Q: How does a small helical protein cover a site that mixes exposed aromatic and aliphatic side chains with polar and charged ones? The target is a Bacteroidales PemK-like, MazF-like toxin of a type II toxin-antitoxin system.

Its sequence: MINLQLSNWKSILQDIYCPVIGSIWVAPNGIWDNHFAHNKDKDDFHPSVVGRVFDENKKCWIIPGTSKDYNKGTNVFRVKINPNDPDCPYSYFLIKLRMTYNSKDLTNLQRGWNGIDSLSDSQIEELKLQIKFSLGINV

The starting 82-residue minibinder: SNLSPEERRAAFRRRLRELGELVDRDPEAAMAGLLEAIEDVADNPKAPAFTALLRRQYDAMGEEEQKQMIREIIEYLLDMFA

Predicted starting complex, target first:
């Protein structure tokens, strides 16, 4: 039973450093293990959003976002993260281009995009629904 | 906000080592400093609620168990933020 006590403080620490689904992080273009932003400057940036947390909070998905209006099918989550910017009010998060990322490595990224650190609760629910439609996964 | 993510990680690791040197002579100061450092680096608005849970577990222990808990948390965090 001593092991259960030790596991409890580890679980609390894992929860402290657990990325929140819907949190937004600045991603350098060079970090993606897929073709997202492959033709862009690797030291330039795009927003990313956390879409799933798993493996005892040690891993998450980061989903890349773009201002380009891509196909709005089930693979794209459109969100207004700049409601006061009439020129570029939307970001389009490309669910199929999500990457598995170590949760602790989020501390290597800048938090927030255009002053917005996280999706709202309703936007998080929309994100979860879109992930379910795109990938068949409940998050 | 003036520190890069890399600089914040290095400062956090340095602080953890300093707290580890304090544990035997002043575990209360070490624990208080540890919880503050965790909240600072976590960048998680729920962190104070979680550190309050850690504090409650710590407060329920005897002194030698308290020192051991601090040492284990520091070791775990140094590994996590290697």

A: It has to bury oily surface without stranding polar groups. Every structure and outcome here is a computed prediction, untested by experiment. Each mutant is built on, and compared with, the best design so far, the template.

Q: What happens on swapping the binder's proline 5 to aspartate? Pro5 rests against target Asn108.

A: The mutant is predicted to bind more weakly. Its placement is uncertain, but a charge may suit this contact less than proline's ring.

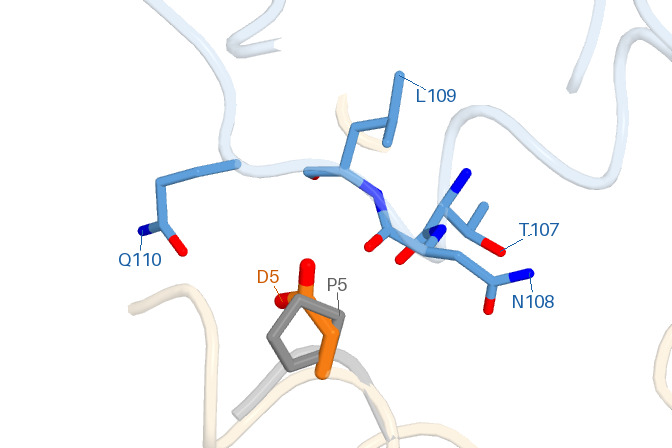
Proline 5 to aspartate, overlaid on the template's pose near target Asn108, with the old side chain gray, the new orange and target residues blue. Here and below, any dashes link polar atoms that lie close in one sampled model; some don't hold up in repeat predictions, and the text doesn't count them.

Q: And phenylalanine 81 to isoleucine? In helix 4, Phe81 touches target Tyr17 and Thr107.

A: Weaker binding is predicted, with no reliable arrangement of the complex. Isoleucine probably cannot span both residues.

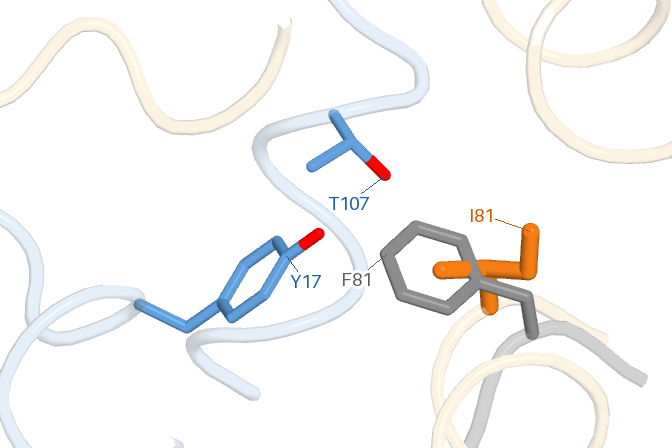
Phenylalanine 81 to isoleucine, beside target Tyr17 and Thr107.

Q: What about threonine 51 to tryptophan, where helix 3 grazes target Ile16?

A: This one is predicted to bind more weakly. Its contacts are unclear; there may be no room for an indole.

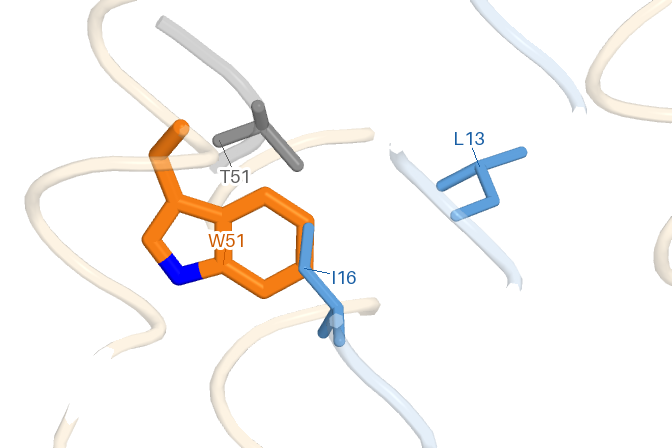
Threonine 51 to tryptophan, near target Leu13 and Ile16.

Q: Suppose we combine phenylalanine 12 to valine, isoleucine 38 to leucine and methionine 80 to glutamate? On the target, Phe12 brushes Tyr17, Ile38 meets Leu13 and Ile16, and Met80 meets Tyr17 and Lys104.

A: Predicted binding weakens, and the docking is uncertain. Lost hydrophobic surface is a plausible cause, though no swap can be singled out.

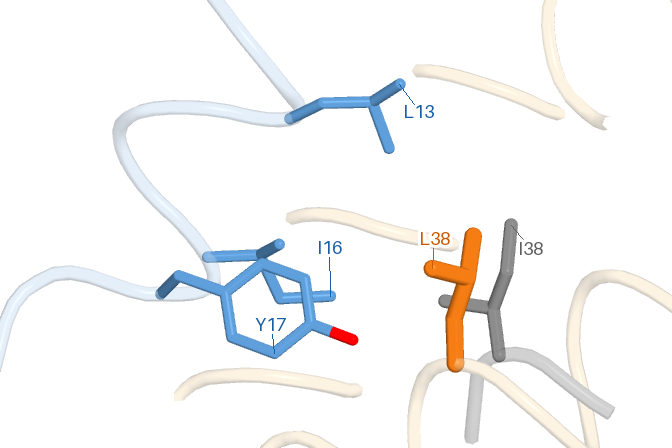
Isoleucine 38 to leucine, with target Leu13, Ile16 and Tyr17.

Q: And alanine 42 to isoleucine, in the loop against target Tyr17?

A: It is predicted to bind more weakly. No dependable structure emerges, but branching could crowd the loop.

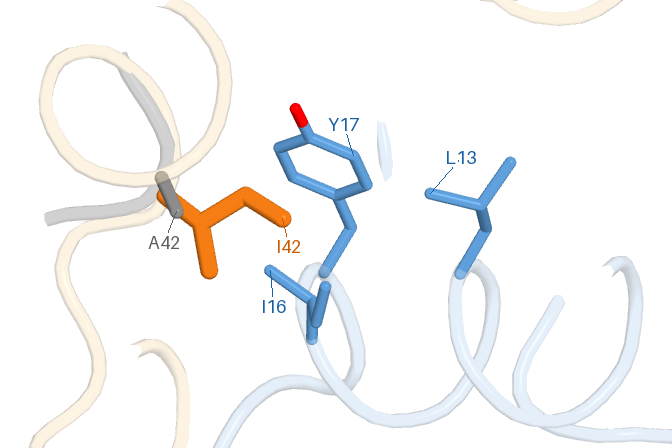
Alanine 42 to isoleucine, overlaid on the template's pose near target Ile16 and Tyr17.

Q: What of methionine 80 to tyrosine, at that contact with target Tyr17 and Lys104?

A: The mutant is predicted to bind more tightly and becomes the template. Tyr80 keeps both partners, while binder Ile38 gains packing and a backbone hydrogen bond with target Tyr17. The stiffer ring may help seat Tyr17 between the binder's helices.

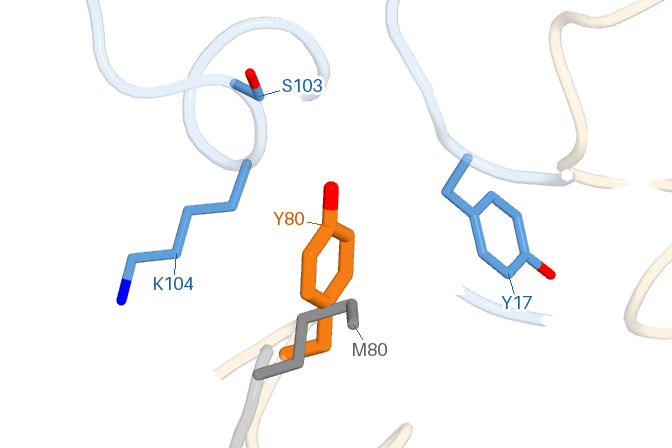
Methionine 80 to tyrosine, beside target Tyr17 and Lys104.

Q: How about threonine 51 to phenylalanine, glutamine 57 to tyrosine and tyrosine 80 to glutamine? Thr51 skims target Ile16, Gln57 skims target Gln5, Asn8, Trp9 and Ile12, and Tyr80 has the partners just described.

A: Much weaker binding is predicted, without a trustworthy placement. Removing the ring at 80, crowding helix 3, or both could be responsible.

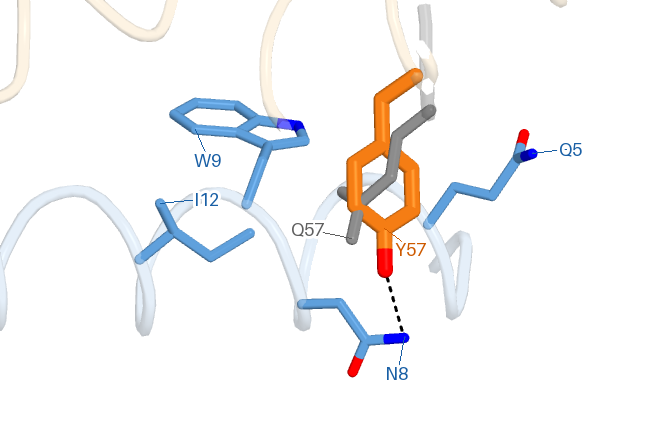
Glutamine 57 to tyrosine, near target Gln5, Asn8, Trp9 and Ile12.

Q: And phenylalanine 50 to valine? From helix 3, Phe50 covers target Ile12, Asp15 and Ile16.

A: This single swap is predicted to make the design bind far more weakly. The new contacts are unknown, but valine is probably too short to cover that stretch of target helix.

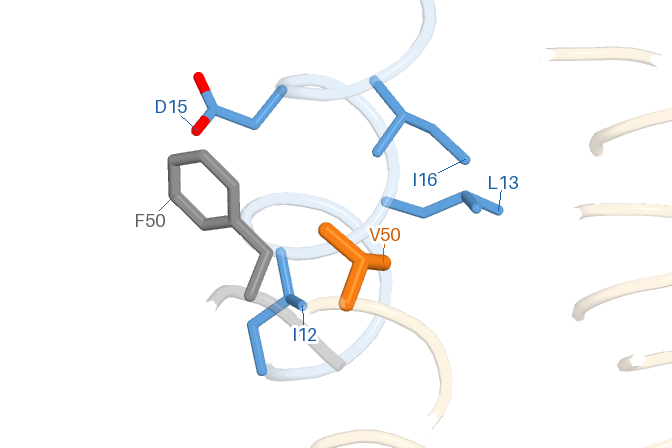
Phenylalanine 50 to valine, facing target Ile12, Asp15 and Ile16.

Q: What does valine 41 to tyrosine do? Val41, in helix 2, leans on target Tyr17.

A: The mutant is predicted to bind far more tightly, so it is the new template. Tyr41 reaches both Tyr17 and Thr107, and bridging these two target helices likely explains the gain.

Other contacts shift. Binder Leu77 picks up target Leu13, and Tyr80 trades target Tyr17 for Cys18. Binder Asp43 loses target Trp25 and its salt bridge to Arg111, while binder Arg9 nears the like charge of target Lys104.

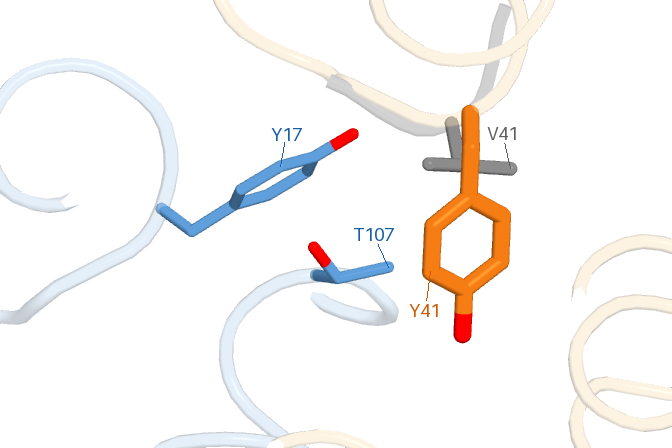
Valine 41 to tyrosine, with the binders superimposed beside target Tyr17 and Thr107.

Q: Now alanine 11 to arginine, aspartate 43 to threonine and glutamine 57 to methionine? Ala11 has no consistent partner, Asp43 lightly touches target Thr107 and Leu109 through Arg111, and Gln57 now meets target Asn8.

A: Tighter binding is predicted, and all three enter the template. Thr43 forms a backbone-to-backbone hydrogen bond with target Ile16 and nestles among Tyr17, Cys18, Pro19, Trp25 and Leu106. Met57 keeps target Asn8 and adds Trp9, while Arg11 finds no lasting contact.

Binder Tyr41 gains hydrogen bonds to target Thr107 and Asn108, binder Arg8 meets Asn108, and binder Arg9 leaves target Lys104 and Asp105. Uncharged threonine plausibly suits its largely nonpolar pocket, but the credit cannot be divided.

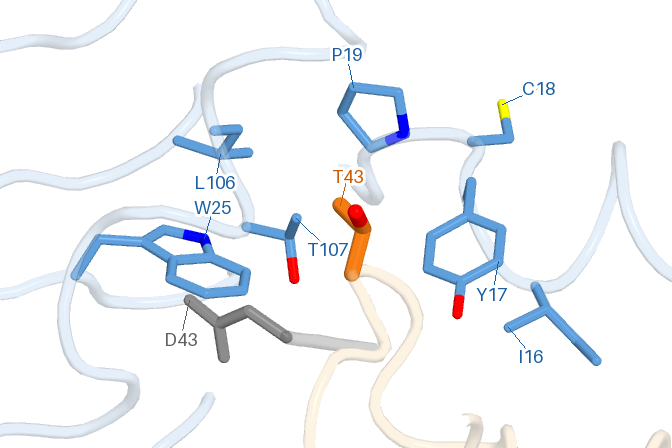
Aspartate 43 to threonine, with the binders superimposed near target Ile16, Tyr17, Pro19 and Trp25.

Q: And glutamate 72 to phenylalanine, where helix 4 lies against target Trp9?

A: Predicted binding is essentially unchanged, so the template stays. Phe72 touches target Leu6 and Trp9, and binder Arg9 engages target Lys104, Asp105 and Asn108, but Tyr41 slips off target Tyr17. The changes may cancel.

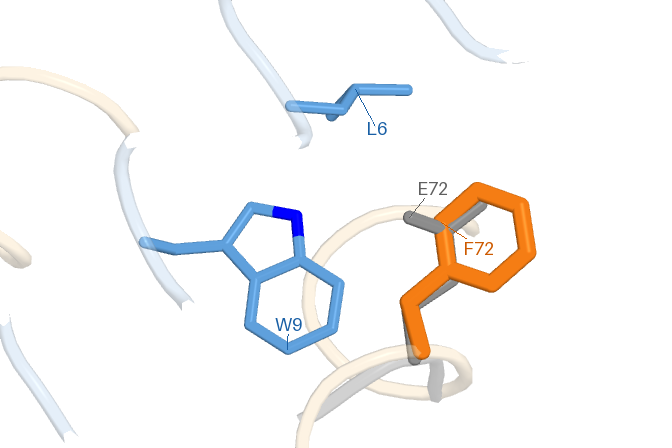
Glutamate 72 to phenylalanine, beside target Leu6 and Trp9.

Q: What about glutamate 39 to tryptophan, alanine 42 to tyrosine and leucine 54 to methionine? Glu39 grazes target Arg111, Ala42's backbone hydrogen-bonds to target Thr107, and Leu54 sits on target Trp9 and Ile12.

A: Together they give a mutant predicted to bind much more weakly, in no clear orientation. Bulk at 42 is a suspect, as with isoleucine, though the other swaps may contribute.

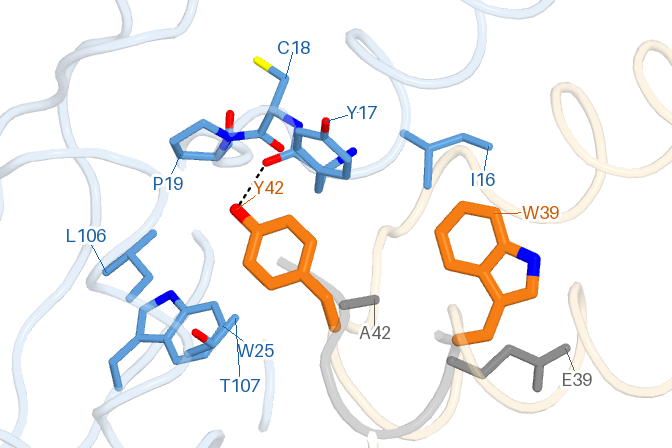
Alanine 42 to tyrosine and glutamate 39 to tryptophan, with target Tyr17, Trp25 and Thr107.

Q: And proline 5 to threonine, threonine 43 to leucine and tyrosine 76 to leucine? Pro5 meets target Asn108, Thr43 occupies its pocket, and Tyr76 covers target Trp9 and Leu13.

A: The prediction is weaker binding. Thr5 and Leu43 keep the old contacts, with Leu43 adding target Thr107, but Leu76 loses Leu13. The backbones of binder Tyr41 and Ala42 release Thr107, and Tyr41 leaves target Tyr17. New polar links to target Asp105, Thr107 and Arg111 apparently do not compensate.

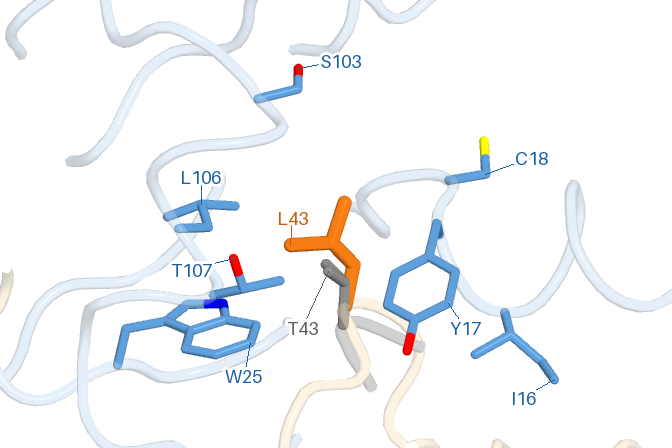
Threonine 43 to leucine, among target Tyr17, Trp25, Leu106 and Thr107.

Q: What of glutamate 21 to alanine, arginine 25 to glutamate and tyrosine 41 to phenylalanine? The first two lack stable target contacts; Tyr41 bridges target Tyr17 and Thr107 and hydrogen-bonds to Thr107 and Asn108.

A: This mutant is predicted to bind far more weakly. Phe41 keeps the packing but neither hydrogen bond, and binder Ala42 loses its bond to Thr107. The missing hydroxyl is a likely cause, although the other swaps could disturb helix 1.

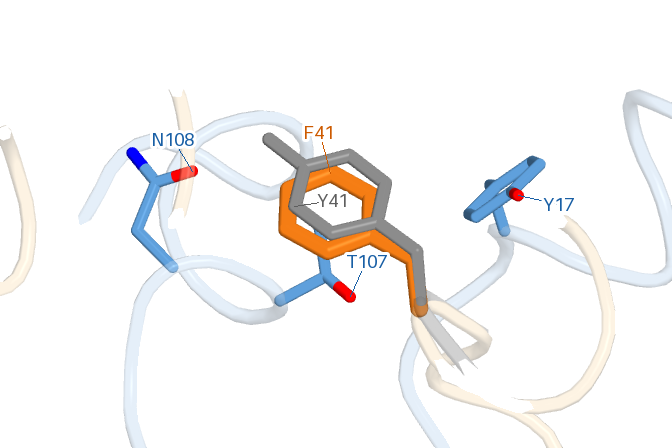
Tyrosine 41 to phenylalanine, beside target Tyr17, Thr107 and Asn108.

Q: How about threonine 51 to methionine, glutamate 72 to tyrosine and phenylalanine 81 to tyrosine? On the target, Thr51 brushes Ile16, Glu72 meets Trp9, and Phe81 touches Tyr17, Lys104 and Thr107.

A: Predicted binding drops sharply, leaving the geometry unresolved. Since 72 tolerates phenylalanine, bulk at 51 or a buried hydroxyl at 81 seems the likelier cause.

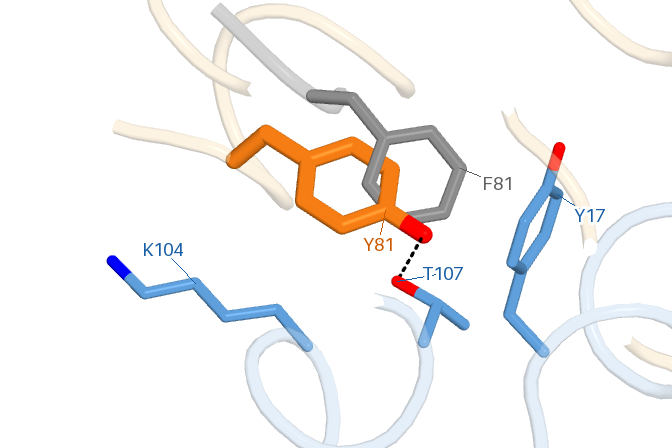
Phenylalanine 81 to tyrosine, near target Tyr17, Lys104 and Thr107.

Q: And threonine 43 to phenylalanine alone, in the pocket by target Pro19 and Trp25?

A: It is predicted to bind more weakly. Phe43 keeps the backbone bond to target Ile16 and adds Thr107 and Arg111, but loses Pro19. Binder Ile38 gains target Leu13, while Tyr41 loses target Tyr17 and both hydrogen bonds. The large ring probably displaces the loop.

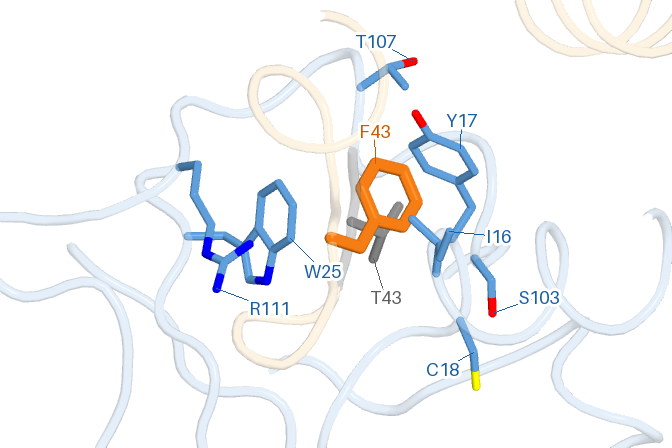
Threonine 43 to phenylalanine, among target Ile16, Trp25, Thr107 and Arg111.

Q: Which design is best overall?

A: The one carrying Arg11, Tyr41, Thr43, Met57 and Tyr80, which is predicted to bind far more tightly than the start and has a confidently modelled interface.

Its sequence: SNLSPEERRARFRRRLRELGELVDRDPEAAMAGLLEAIEDYATNPKAPAFTALLRRMYDAMGEEEQKQMIREIIEYLLDYFA

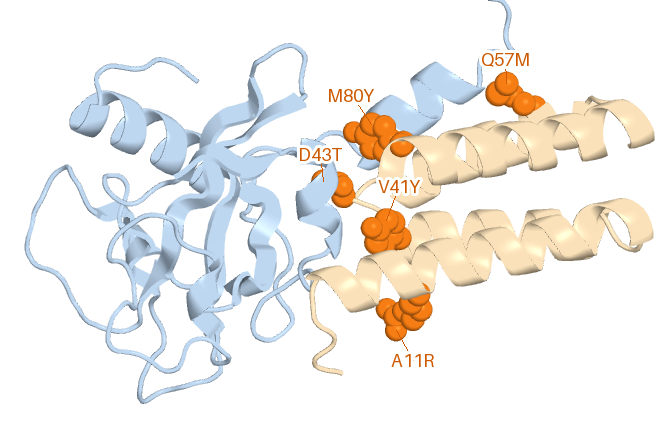
The final complex, with the target pale blue, the binder pale orange and side chains that differ from the start as orange spheres.

Q: So what does this target want from a binder?

A: The predictions favor broad hydrophobic cover of target Trp9, Ile12, Leu13, Ile16 and Tyr17. The binder supplies it with rings at 50, 76 and 81 and aliphatic side chains at positions such as 38, 54, 57, 73 and 77. They also favor tyrosine at 80, against target Lys104, and especially at 41, where it bridges target Tyr17 and Thr107 and hydrogen-bonds to Asn108.

The binder's loop seems best kept compact, with alanine at 42 and a small, uncharged threonine at 43, so that its backbone can bond to the target. The predictions argue against shrinking Phe50 or Phe81, putting aspartate at 5, or adding bulk at 42, 43 or 51, and, less certainly, against removing Tyr41's hydroxyl.